The target was the tRNA-binding domain of the phenylalanine--tRNA ligase beta subunit from Pseudomonas aeruginosa.

Target sequence: AGAFSGVVVGEVLSTEQHPDADKLRVCQVSNGSETFQVVCGAPNVRAGLKIPFAMIGAELPDDFKIKKAKLRGVESFGMLCSAKELQISEENAGLLELPADAPVGQDVR

Starting antibody Fv, numbered sequentially along each chain: VH: QVQLVQSGAEVKKPGASVKVSCKASGYTFTDYEINWMRQAPGQGLEWMGWIDEEFDLLTYADKFQGRVTFTLDTSISTAYMELSRLRSDDTAVYYCARAGEENYHGQLAYWGQGTLVTVSS VL: DVVMTQSPLSLPVTLGQPASISCRSSQSLLDFYGEYLLHWYLQKPGQSPQLLIYLASERYSGVPDRFSGSGSGTDFTLKISRVEAEDVGVYYCMQSLKEPYTFGQGTKLEIK

In silico complex, binder last:
Amino acid sequence: AGAFSGVVVGEVLSTEQHPDADKLRVCQVSNGSETFQVVCGAPNVRAGLKIPFAMIGAELPDDFKIKKAKLRGVESFGMLCSAKELQISEENAGLLELPADAPVGQDVR
Amino acid sequence: QVQLVQSGAEVKKPGASVKVSCKASGYTFTDYEINWMRQAPGQGLEWMGWIDEEFDLLTYADKFQGRVTFTLDTSISTAYMELSRLRSDDTAVYYCARAGEENYHGQLAYWGQGTLVTVSS
Amino acid sequence: DVVMTQSPLSLPVTLGQPASISCRSSQSLLDFYGEYLLHWYLQKPGQSPQLLIYLASERYSGVPDRFSGSGSGTDFTLKISRVEAEDVGVYYCMQSLKEPYTFGQGTKLEIK
Repeated sequence: AGAFSGVVVGEVLSTEQHPDADKLRVCQVSNGSETFQVVCGAPNVRAGLKIPFAMIGAELPDDFKIKKAKLRGVESFGMLCSAKELQISEENAGLLELPADAPVGQDVR
Repeated sequence: QVQLVQSGAEVKKPGASVKVSCKASGYTFTDYEINWMRQAPGQGLEWMGWIDEEFDLLTYADKFQGRVTFTLDTSISTAYMELSRLRSDDTAVYYCARAGEENYHGQLAYWGQGTLVTVSS
Repeated sequence: DVVMTQSPLSLPVTLGQPASISCRSSQSLLDFYGEYLLHWYLQKPGQSPQLLIYLASERYSGVPDRFSGSGSGTDFTLKISRVEAEDVGVYYCMQSLKEPYTFGQGTKLEIK
């Protein structure tokens, strides 16, 4: 797998339709101690899902650092990752779904 | 309205340091990162890195690592770039810039007026 | 580092005629949200760069509609439908997907 840091097991607490973008969802994501608003374009995002959550300051493969973003007027405080984005596999059709018992807040590595 | 106002031109000798200031107004200073670029005379633009107060993050482009320091003074909404051990090829106009409102990643919508730093013996 | 290659580097144009500038990146500029992190700037003589187009095709506030951007993947184009005297300067593309952010070499547009 490629090198990355700052990625923890997150839990999607809720999603709602982005007010100005049909293909984006506005999500509330827990890292076990805090809840963050995160904008996501993946088709499989849903409440209850455990996923790799790259927090602000995370470093993903290919020299990509996660920064606060604003997408069509909505702030996003991190990124939810696919397996390809973490270079775990070539799968990029949606988010990497972690086991339901994955410990929220634990470093995904 | 967003403004970035930089300190005035500097003339330095090789081996010295320079500290350029960038005073921001018209927005909440800590909500946005400040990027630094430079442009040697007659040349293109070169990104030097960025600094962010809100999340205590910074990055220096590898070329400048070890010689450049970015700092912030949030009490006066001012960013600083200090470049040490100056060489003649550090002669350039230095710019600070801030991202646009819609997307914080990278599109540099607001630029300072530039600060010419001349390094000569 | 992502290499940004512009063409042409010098672009003499007759007033009122269209102009087109190409920018190619050494790798795809598609981000995780489906946007291309490719931006266009104009640096007029003696001035700071000013943002014209962001996210490959979005015209920045206050930019005349004669400017348009297009492209995807690694190939991007800035078009000016009718060049005016105030359009003189150097045009740069820039990518912000990978650090370090990198600029093309610049295209100097002049009226002939």

All structures and binding outcomes here were predicted by computation, and none was measured.

## Variant 1: CDR-H3

Mutating heavy-chain Tyr104 to Leu and His105 to Glu gave a large gain in predicted affinity. Leu104 kept the tyrosine's packing against target Lys68, Ala69 and Lys70 and added a backbone-to-backbone hydrogen bond with Lys70. Whereas His105 had rested against target Lys67, Glu105 hydrogen-bonded to the backbone of target Lys70 and touched Leu71. Better backbone pairing and an acid near these lysines plausibly helped, though neither mutation could be credited alone. The variant became the baseline, the design on which further mutations were made.

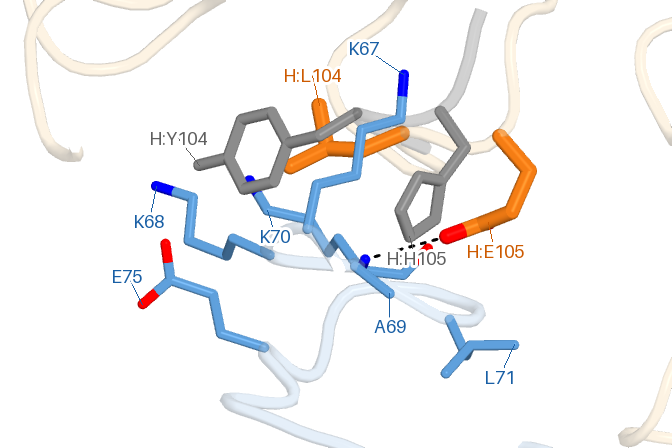
Heavy-chain Tyr104 to Leu and His105 to Glu beside target Lys67 through Leu71, with old side chains gray, new ones orange and target residues blue. These views use one predicted model apiece and draw its polar contacts as dashes; the discussion ignores those that don't recur across predictions.

## Variant 2: CDR-H3 and CDR-L2

Binding was modelled for heavy-chain Leu104 to Tyr with light-chain Glu58 to Asp, which together neither helped nor hurt. Tyr104 retained the leucine's packing and its backbone bond with target Lys70, so that bond did not require leucine. The shorter light-chain Asp58 still formed a salt bridge with target Arg72. The baseline was unchanged.

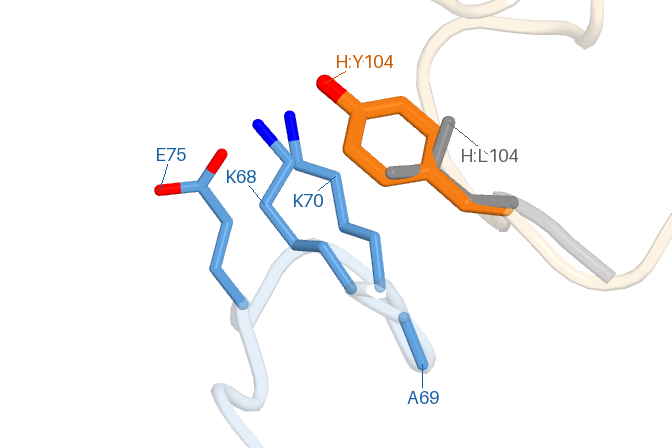
Heavy-chain Leu104 to Tyr beside target Lys68, Ala69, Lys70 and Glu75.

## Variant 3: CDR-H2 and CDR-H3

The outcome of heavy-chain Leu57 to Met, Asn103 to Asp and Gln107 to Gly was a gain in predicted binding. Met57 stayed against target Gly57 but exchanged contact with Lys67 for Lys65, to which heavy-chain Thr59 now hydrogen-bonded. At position 103, the hydrogen bond moved from the backbone of target Lys70 to that of Arg72, whose positive charge may suit a nearby aspartate. Position 107 had no persistent target contact before or after. All three mutations entered the baseline, their separate contributions unknown.

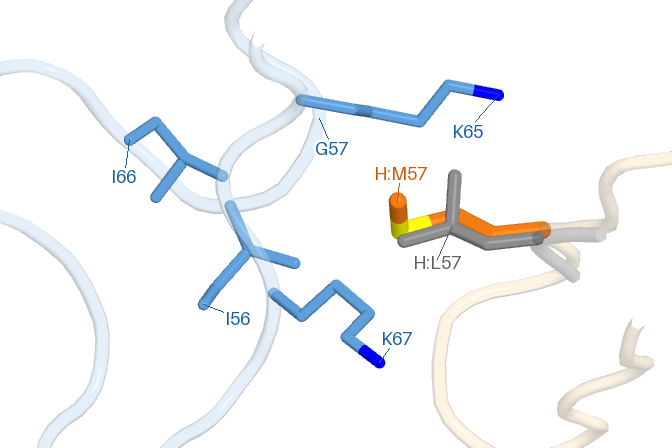
Heavy-chain Leu57 to Met beside target Gly57, Lys65 and Lys67.

## Variant 4: CDR-H3 and CDR-L1

Heavy-chain Glu105 to Tyr with light-chain Phe32 to Thr left predicted affinity about level. Tyr105 lay against target Lys67, whereas the glutamate had by now settled against Ala69. Thr32 kept contact with target Met79, lost Phe64, and replaced packing against the helical Glu85 with a hydrogen bond. These exchanges may have balanced out, and neither mutation was kept.

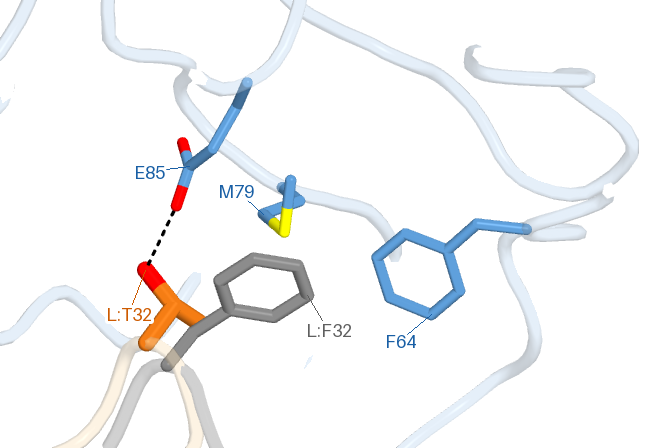
Light-chain Phe32 to Thr beside target Phe64, Met79 and Glu85.

## Variant 5: CDR-H1 and CDR-H3

Binding was computed for heavy-chain Asp31 to Lys and Leu104 to Trp, which made little difference. Both residues preserved their backbone bonds and reached target Glu75, Lys31 through a salt bridge and Trp104 through packing. However, heavy-chain Glu54 lost its packing against target Lys68, and heavy-chain Glu102 lost a hydrogen bond to target Gly73. Such losses may have offset the additions, and the baseline stood.

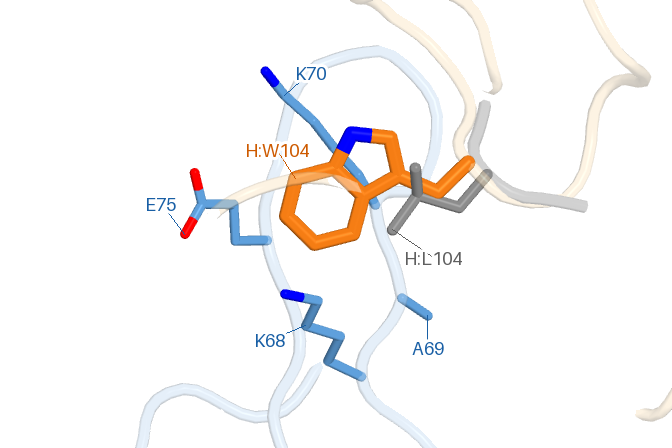
Heavy-chain Leu104 to Trp beside target Lys68, Ala69, Lys70 and Glu75.

## Variant 6: CDR-H3

The outcome of heavy-chain Leu104 to Tyr alone was a loss of predicted binding. Tyrosine kept the leucine's contacts and added a hydrogen bond to target Glu75. Meanwhile, heavy-chain Glu54 and Phe55 lost packing against target Lys68 and Phe77, respectively, and heavy-chain Leu58 lost its backbone bond to target Lys65. Accommodating the ring may have disturbed CDR-H2 in this background, although tyrosine had been tolerated in variant 2. Leucine stayed.

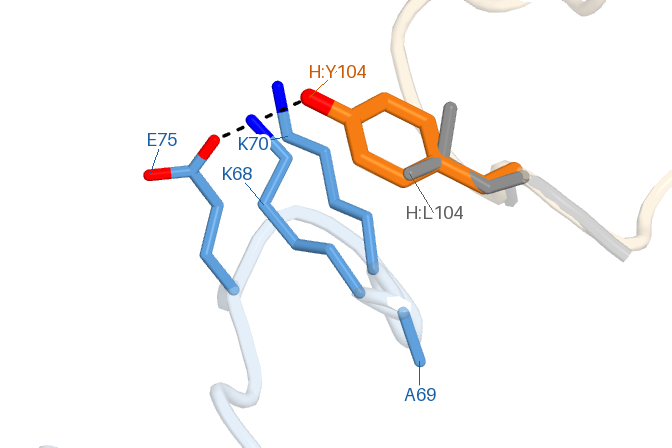
Heavy-chain Leu104 to Tyr near target Lys68, Ala69, Lys70 and Glu75.

## Variant 7: CDR-H2 and CDR-H3

Heavy-chain Phe55 to Val with Glu102 to Trp lowered predicted affinity. Val55 still touched target Ile56, Lys68 and Phe77, though valine offers less surface. Trp102 kept the backbone pairing with target Arg72 and Gly73 and lay against both and Asp20, but lacked the glutamate's additional bond to Gly73. The salt bridge from heavy-chain Glu33 to target Lys67 also disappeared. Either mutation could have been responsible, and both were dropped.

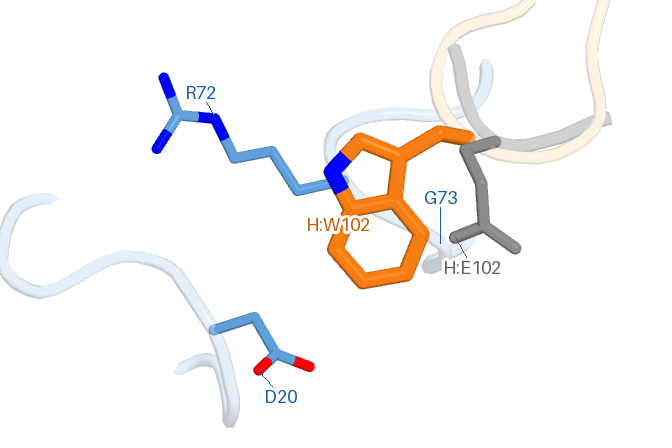
Heavy-chain Glu102 to Trp beside target Asp20, Arg72 and Gly73.

## Variant 8: CDR-H3

Binding was modelled for heavy-chain Glu101 to Gln, which neither strengthened nor weakened it. Both residues hydrogen-bonded to target Lys70 through their own backbone, which probably explained why the charge was dispensable. The baseline kept Glu101.

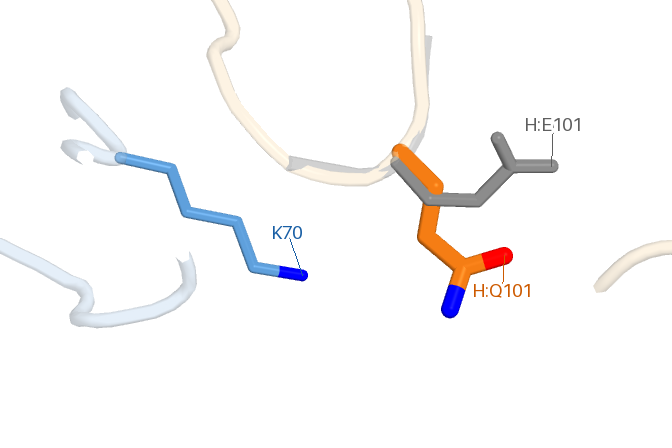
Heavy-chain Glu101 to Gln beside target Lys70.

## Variant 9: CDR-H3

The outcome of heavy-chain Glu102 to Asp was no real change in predicted binding. The shorter acid lost the additional hydrogen bond to target Gly73 but preserved the backbone pairing with Arg72 and Gly73. The extra bond therefore seemed to matter little. Glu102 remained.

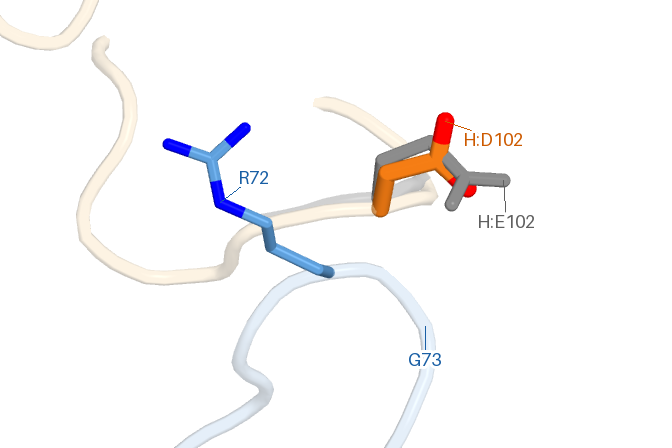
Heavy-chain Glu102 to Asp beside target Arg72 and Gly73.

## Variant 10: CDR-H3

Heavy-chain Leu104 to Ser brought a slight loss of predicted affinity. Serine kept the backbone pairing with target Lys70 and added another hydrogen bond to that backbone, but no longer reached Lys68. The new bond apparently fell short of repaying the lost packing and the contacts that slipped elsewhere. The baseline retained leucine.

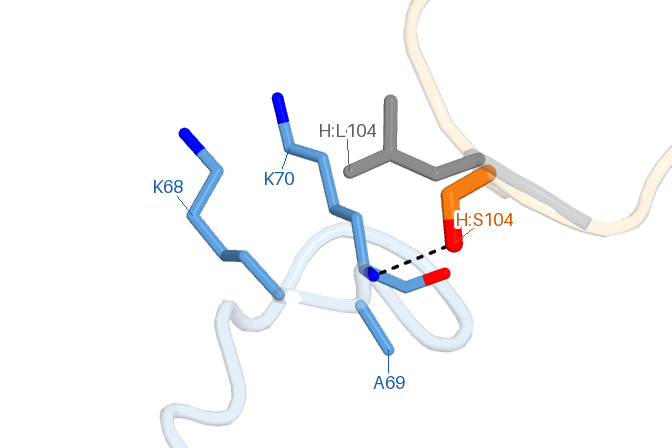
Heavy-chain Leu104 to Ser beside target Lys68, Ala69 and Lys70.

## Variant 11: CDR-L1

Binding was computed for light-chain Phe32 to Ile, which helped slightly. Phenylalanine had touched target Phe64, Met79 and Glu85, whereas isoleucine touched only the strand residue Met79. An aliphatic side chain is a reasonable partner for methionine, but the contacts did not explain the gain. Ile32 joined the baseline.

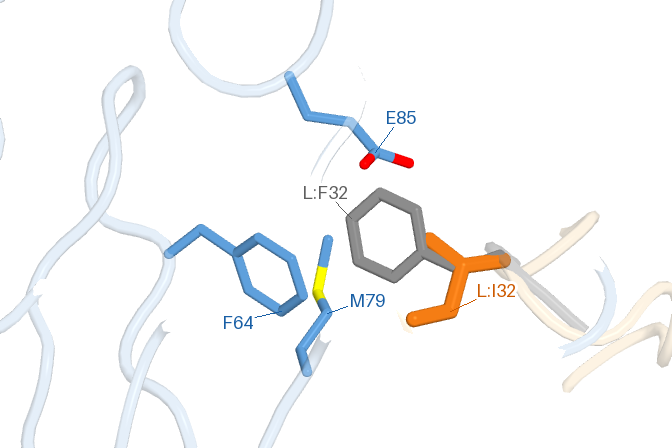
Light-chain Phe32 to Ile beside target Phe64, Met79 and Glu85.

## Variant 12: CDR-H3

The outcome of heavy-chain Asp103 to Asn was essentially unchanged predicted binding. Asparagine stopped packing against target Arg72 but kept the hydrogen bond to its backbone. A negative charge thus appeared unnecessary here, despite the neighboring arginine. Asp103 stayed in the baseline.

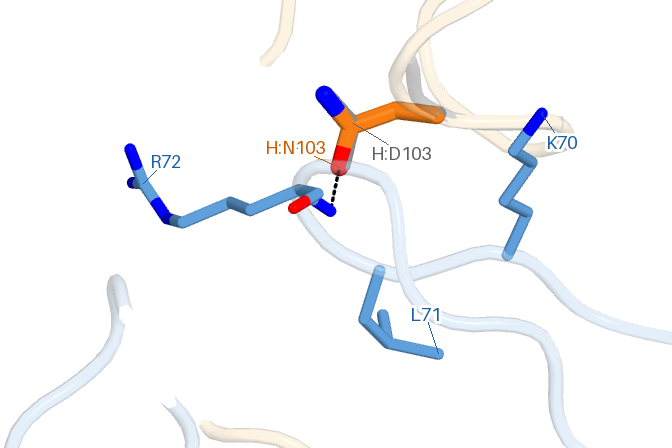
Heavy-chain Asp103 to Asn beside target Lys70, Leu71 and Arg72.

## Variant 13: CDR-H3 and CDR-L1

Heavy-chain Leu104 to Ile with light-chain Ile32 to Trp reduced predicted affinity. Ile104 made the same contacts as leucine, and Trp32 reached target Phe64 as well as Met79. Elsewhere, heavy-chain Leu58 lost its backbone bond to target Lys65. The altered branching or the bulky ring may have shifted the fit, but the contacts gave no clear cause. Neither mutation was kept.

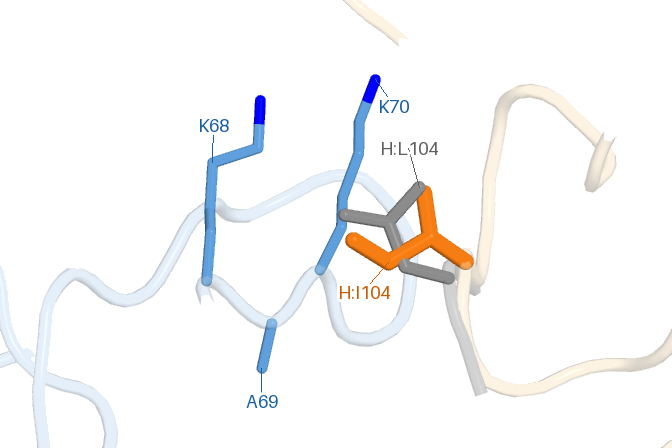
Heavy-chain Leu104 to Ile beside target Lys68, Ala69 and Lys70.

## Variant 14: CDR-H2 and CDR-L1

Binding was modelled for heavy-chain Trp50 to Gln with light-chain Tyr33 to Trp, which together weakened it. Gln50 replaced aromatic packing against target Lys67 with a hydrogen bond. Trp33 kept contact with target Leu24, Val39 and Leu71, reached Ala69 and bonded to the Val39 backbone. Heavy-chain Asp31 and Leu58 lost their backbone bonds to the target. Removing the ring beside the lysine may have been costly, though the larger light-chain residue could also have contributed. The baseline stood.

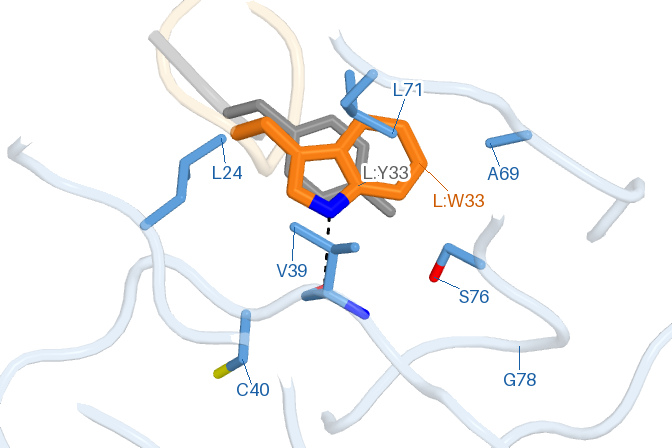
Light-chain Tyr33 to Trp beside target Leu24, Val39, Ala69 and Leu71.

## Variant 15: CDR-H2

The outcome of heavy-chain Glu54 to Asp was a loss of predicted binding. Aspartate preserved the salt bridge with target Lys68 but not the packing against it. Neighboring heavy-chain Phe55 lost contact with target Lys68 and Phe77, and heavy-chain Leu58 lost its bond to target Lys65. Maintaining the bridge with a shorter side chain may have pulled the loop out of place. Glu54 was retained.

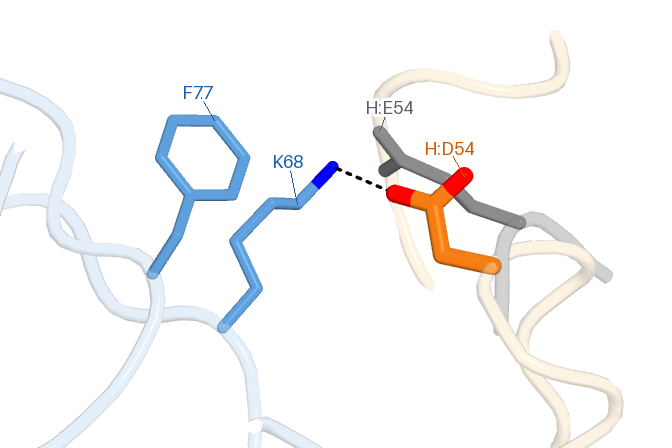
Heavy-chain Glu54 to Asp beside target Lys68 and Phe77.

## Variant 16: CDR-H3 and CDR-L1

Heavy-chain Glu102 to Trp with light-chain Ile32 to Asp caused a large loss of predicted affinity. Trp102 lost the backbone pairing with target Arg72 and Gly73 and only grazed Lys70, while heavy-chain Asp103 shifted from target Arg72 toward Ala69 and Lys70. Asp32 gave up target Met79 and placed a negative charge near Glu85. Because Trp102 had kept its pairing in variant 7, this repulsion may have helped to displace the interface. Both mutations were discarded.

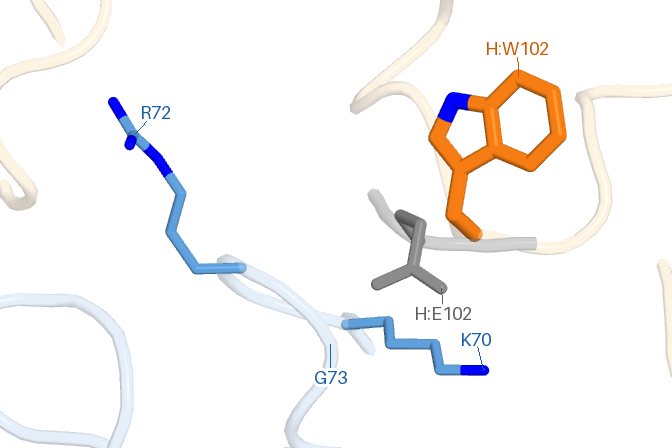
Heavy-chain Glu102 to Trp with target Lys70, Arg72 and Gly73.

## Variant 17: CDR-H3 and CDR-L1

Binding was computed for heavy-chain Asp103 to Asn and Leu104 to Tyr with light-chain Ile32 to Phe, a combination that hurt it. Tyr104 bonded to target Glu75, and Phe32 regained target Phe64 and Glu85. However, Asn103 lost packing against target Arg72, and heavy-chain Asp31 lost its backbone bond to target Lys68. The result agreed with the single mutations in variants 6, 11 and 12, which pointed to positions 104 and 32 as the likelier causes. The baseline was unchanged.

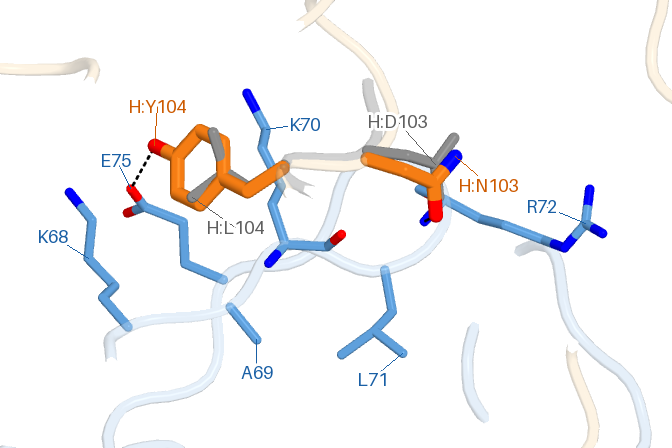
Heavy-chain Asp103 to Asn and Leu104 to Tyr beside target Lys68 through Arg72 and Glu75.

## The resulting design

Variant 11 was the best design overall, with far better predicted binding than the start and a confidently modelled interface. It carried heavy-chain Leu57 to Met, Asn103 to Asp, Tyr104 to Leu, His105 to Glu and Gln107 to Gly, plus light-chain Phe32 to Ile.

Final sequence: VH: QVQLVQSGAEVKKPGASVKVSCKASGYTFTDYEINWMRQAPGQGLEWMGWIDEEFDMLTYADKFQGRVTFTLDTSISTAYMELSRLRSDDTAVYYCARAGEEDLEGGLAYWGQGTLVTVSS VL: DVVMTQSPLSLPVTLGQPASISCRSSQSLLDIYGEYLLHWYLQKPGQSPQLLIYLASERYSGVPDRFSGSGSGTDFTLKISRVEAEDVGVYYCMQSLKEPYTFGQGTKLEIK

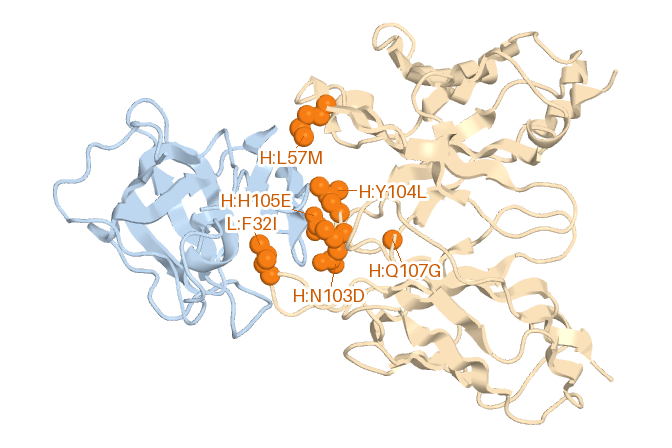
The whole final complex, with the target pale blue, the binder pale orange and side chains that differ from the start shown as orange spheres.

## What the predictions favored

The predictions favored a binder that gripped the basic stretch from target Lys65 to Gly73 through charge, packing and backbone hydrogen bonds together. Heavy-chain Glu33 and Trp50 and light-chain Tyr101 held target Lys67, heavy-chain Glu54 and Phe55 held target Lys68, and light-chain Glu35 paired with target Arg72. At heavy-chain position 54, charge alone was insufficient, and glutamate's length was preferred.

Heavy-chain positions 101 to 104 followed the target loop largely through bonds involving backbone atoms. Conservative polar mutations were tolerated at 101 to 103, while at 104 leucine was favored over tyrosine and, slightly, over serine. On the light chain, the preferred arrangement set a medium-sized hydrophobic residue at position 32 against target Met79, and Tyr33 against target Leu24, Val39 and Leu71.

Evidence from paired mutations, and therefore less certain, argued against an acid near target Glu85, tryptophan at heavy-chain position 102, and removal of the rings at heavy-chain positions 50 and 55. Larger side chains that added local contacts often brought no predicted benefit, and they frequently came with lost packing or backbone bonds elsewhere.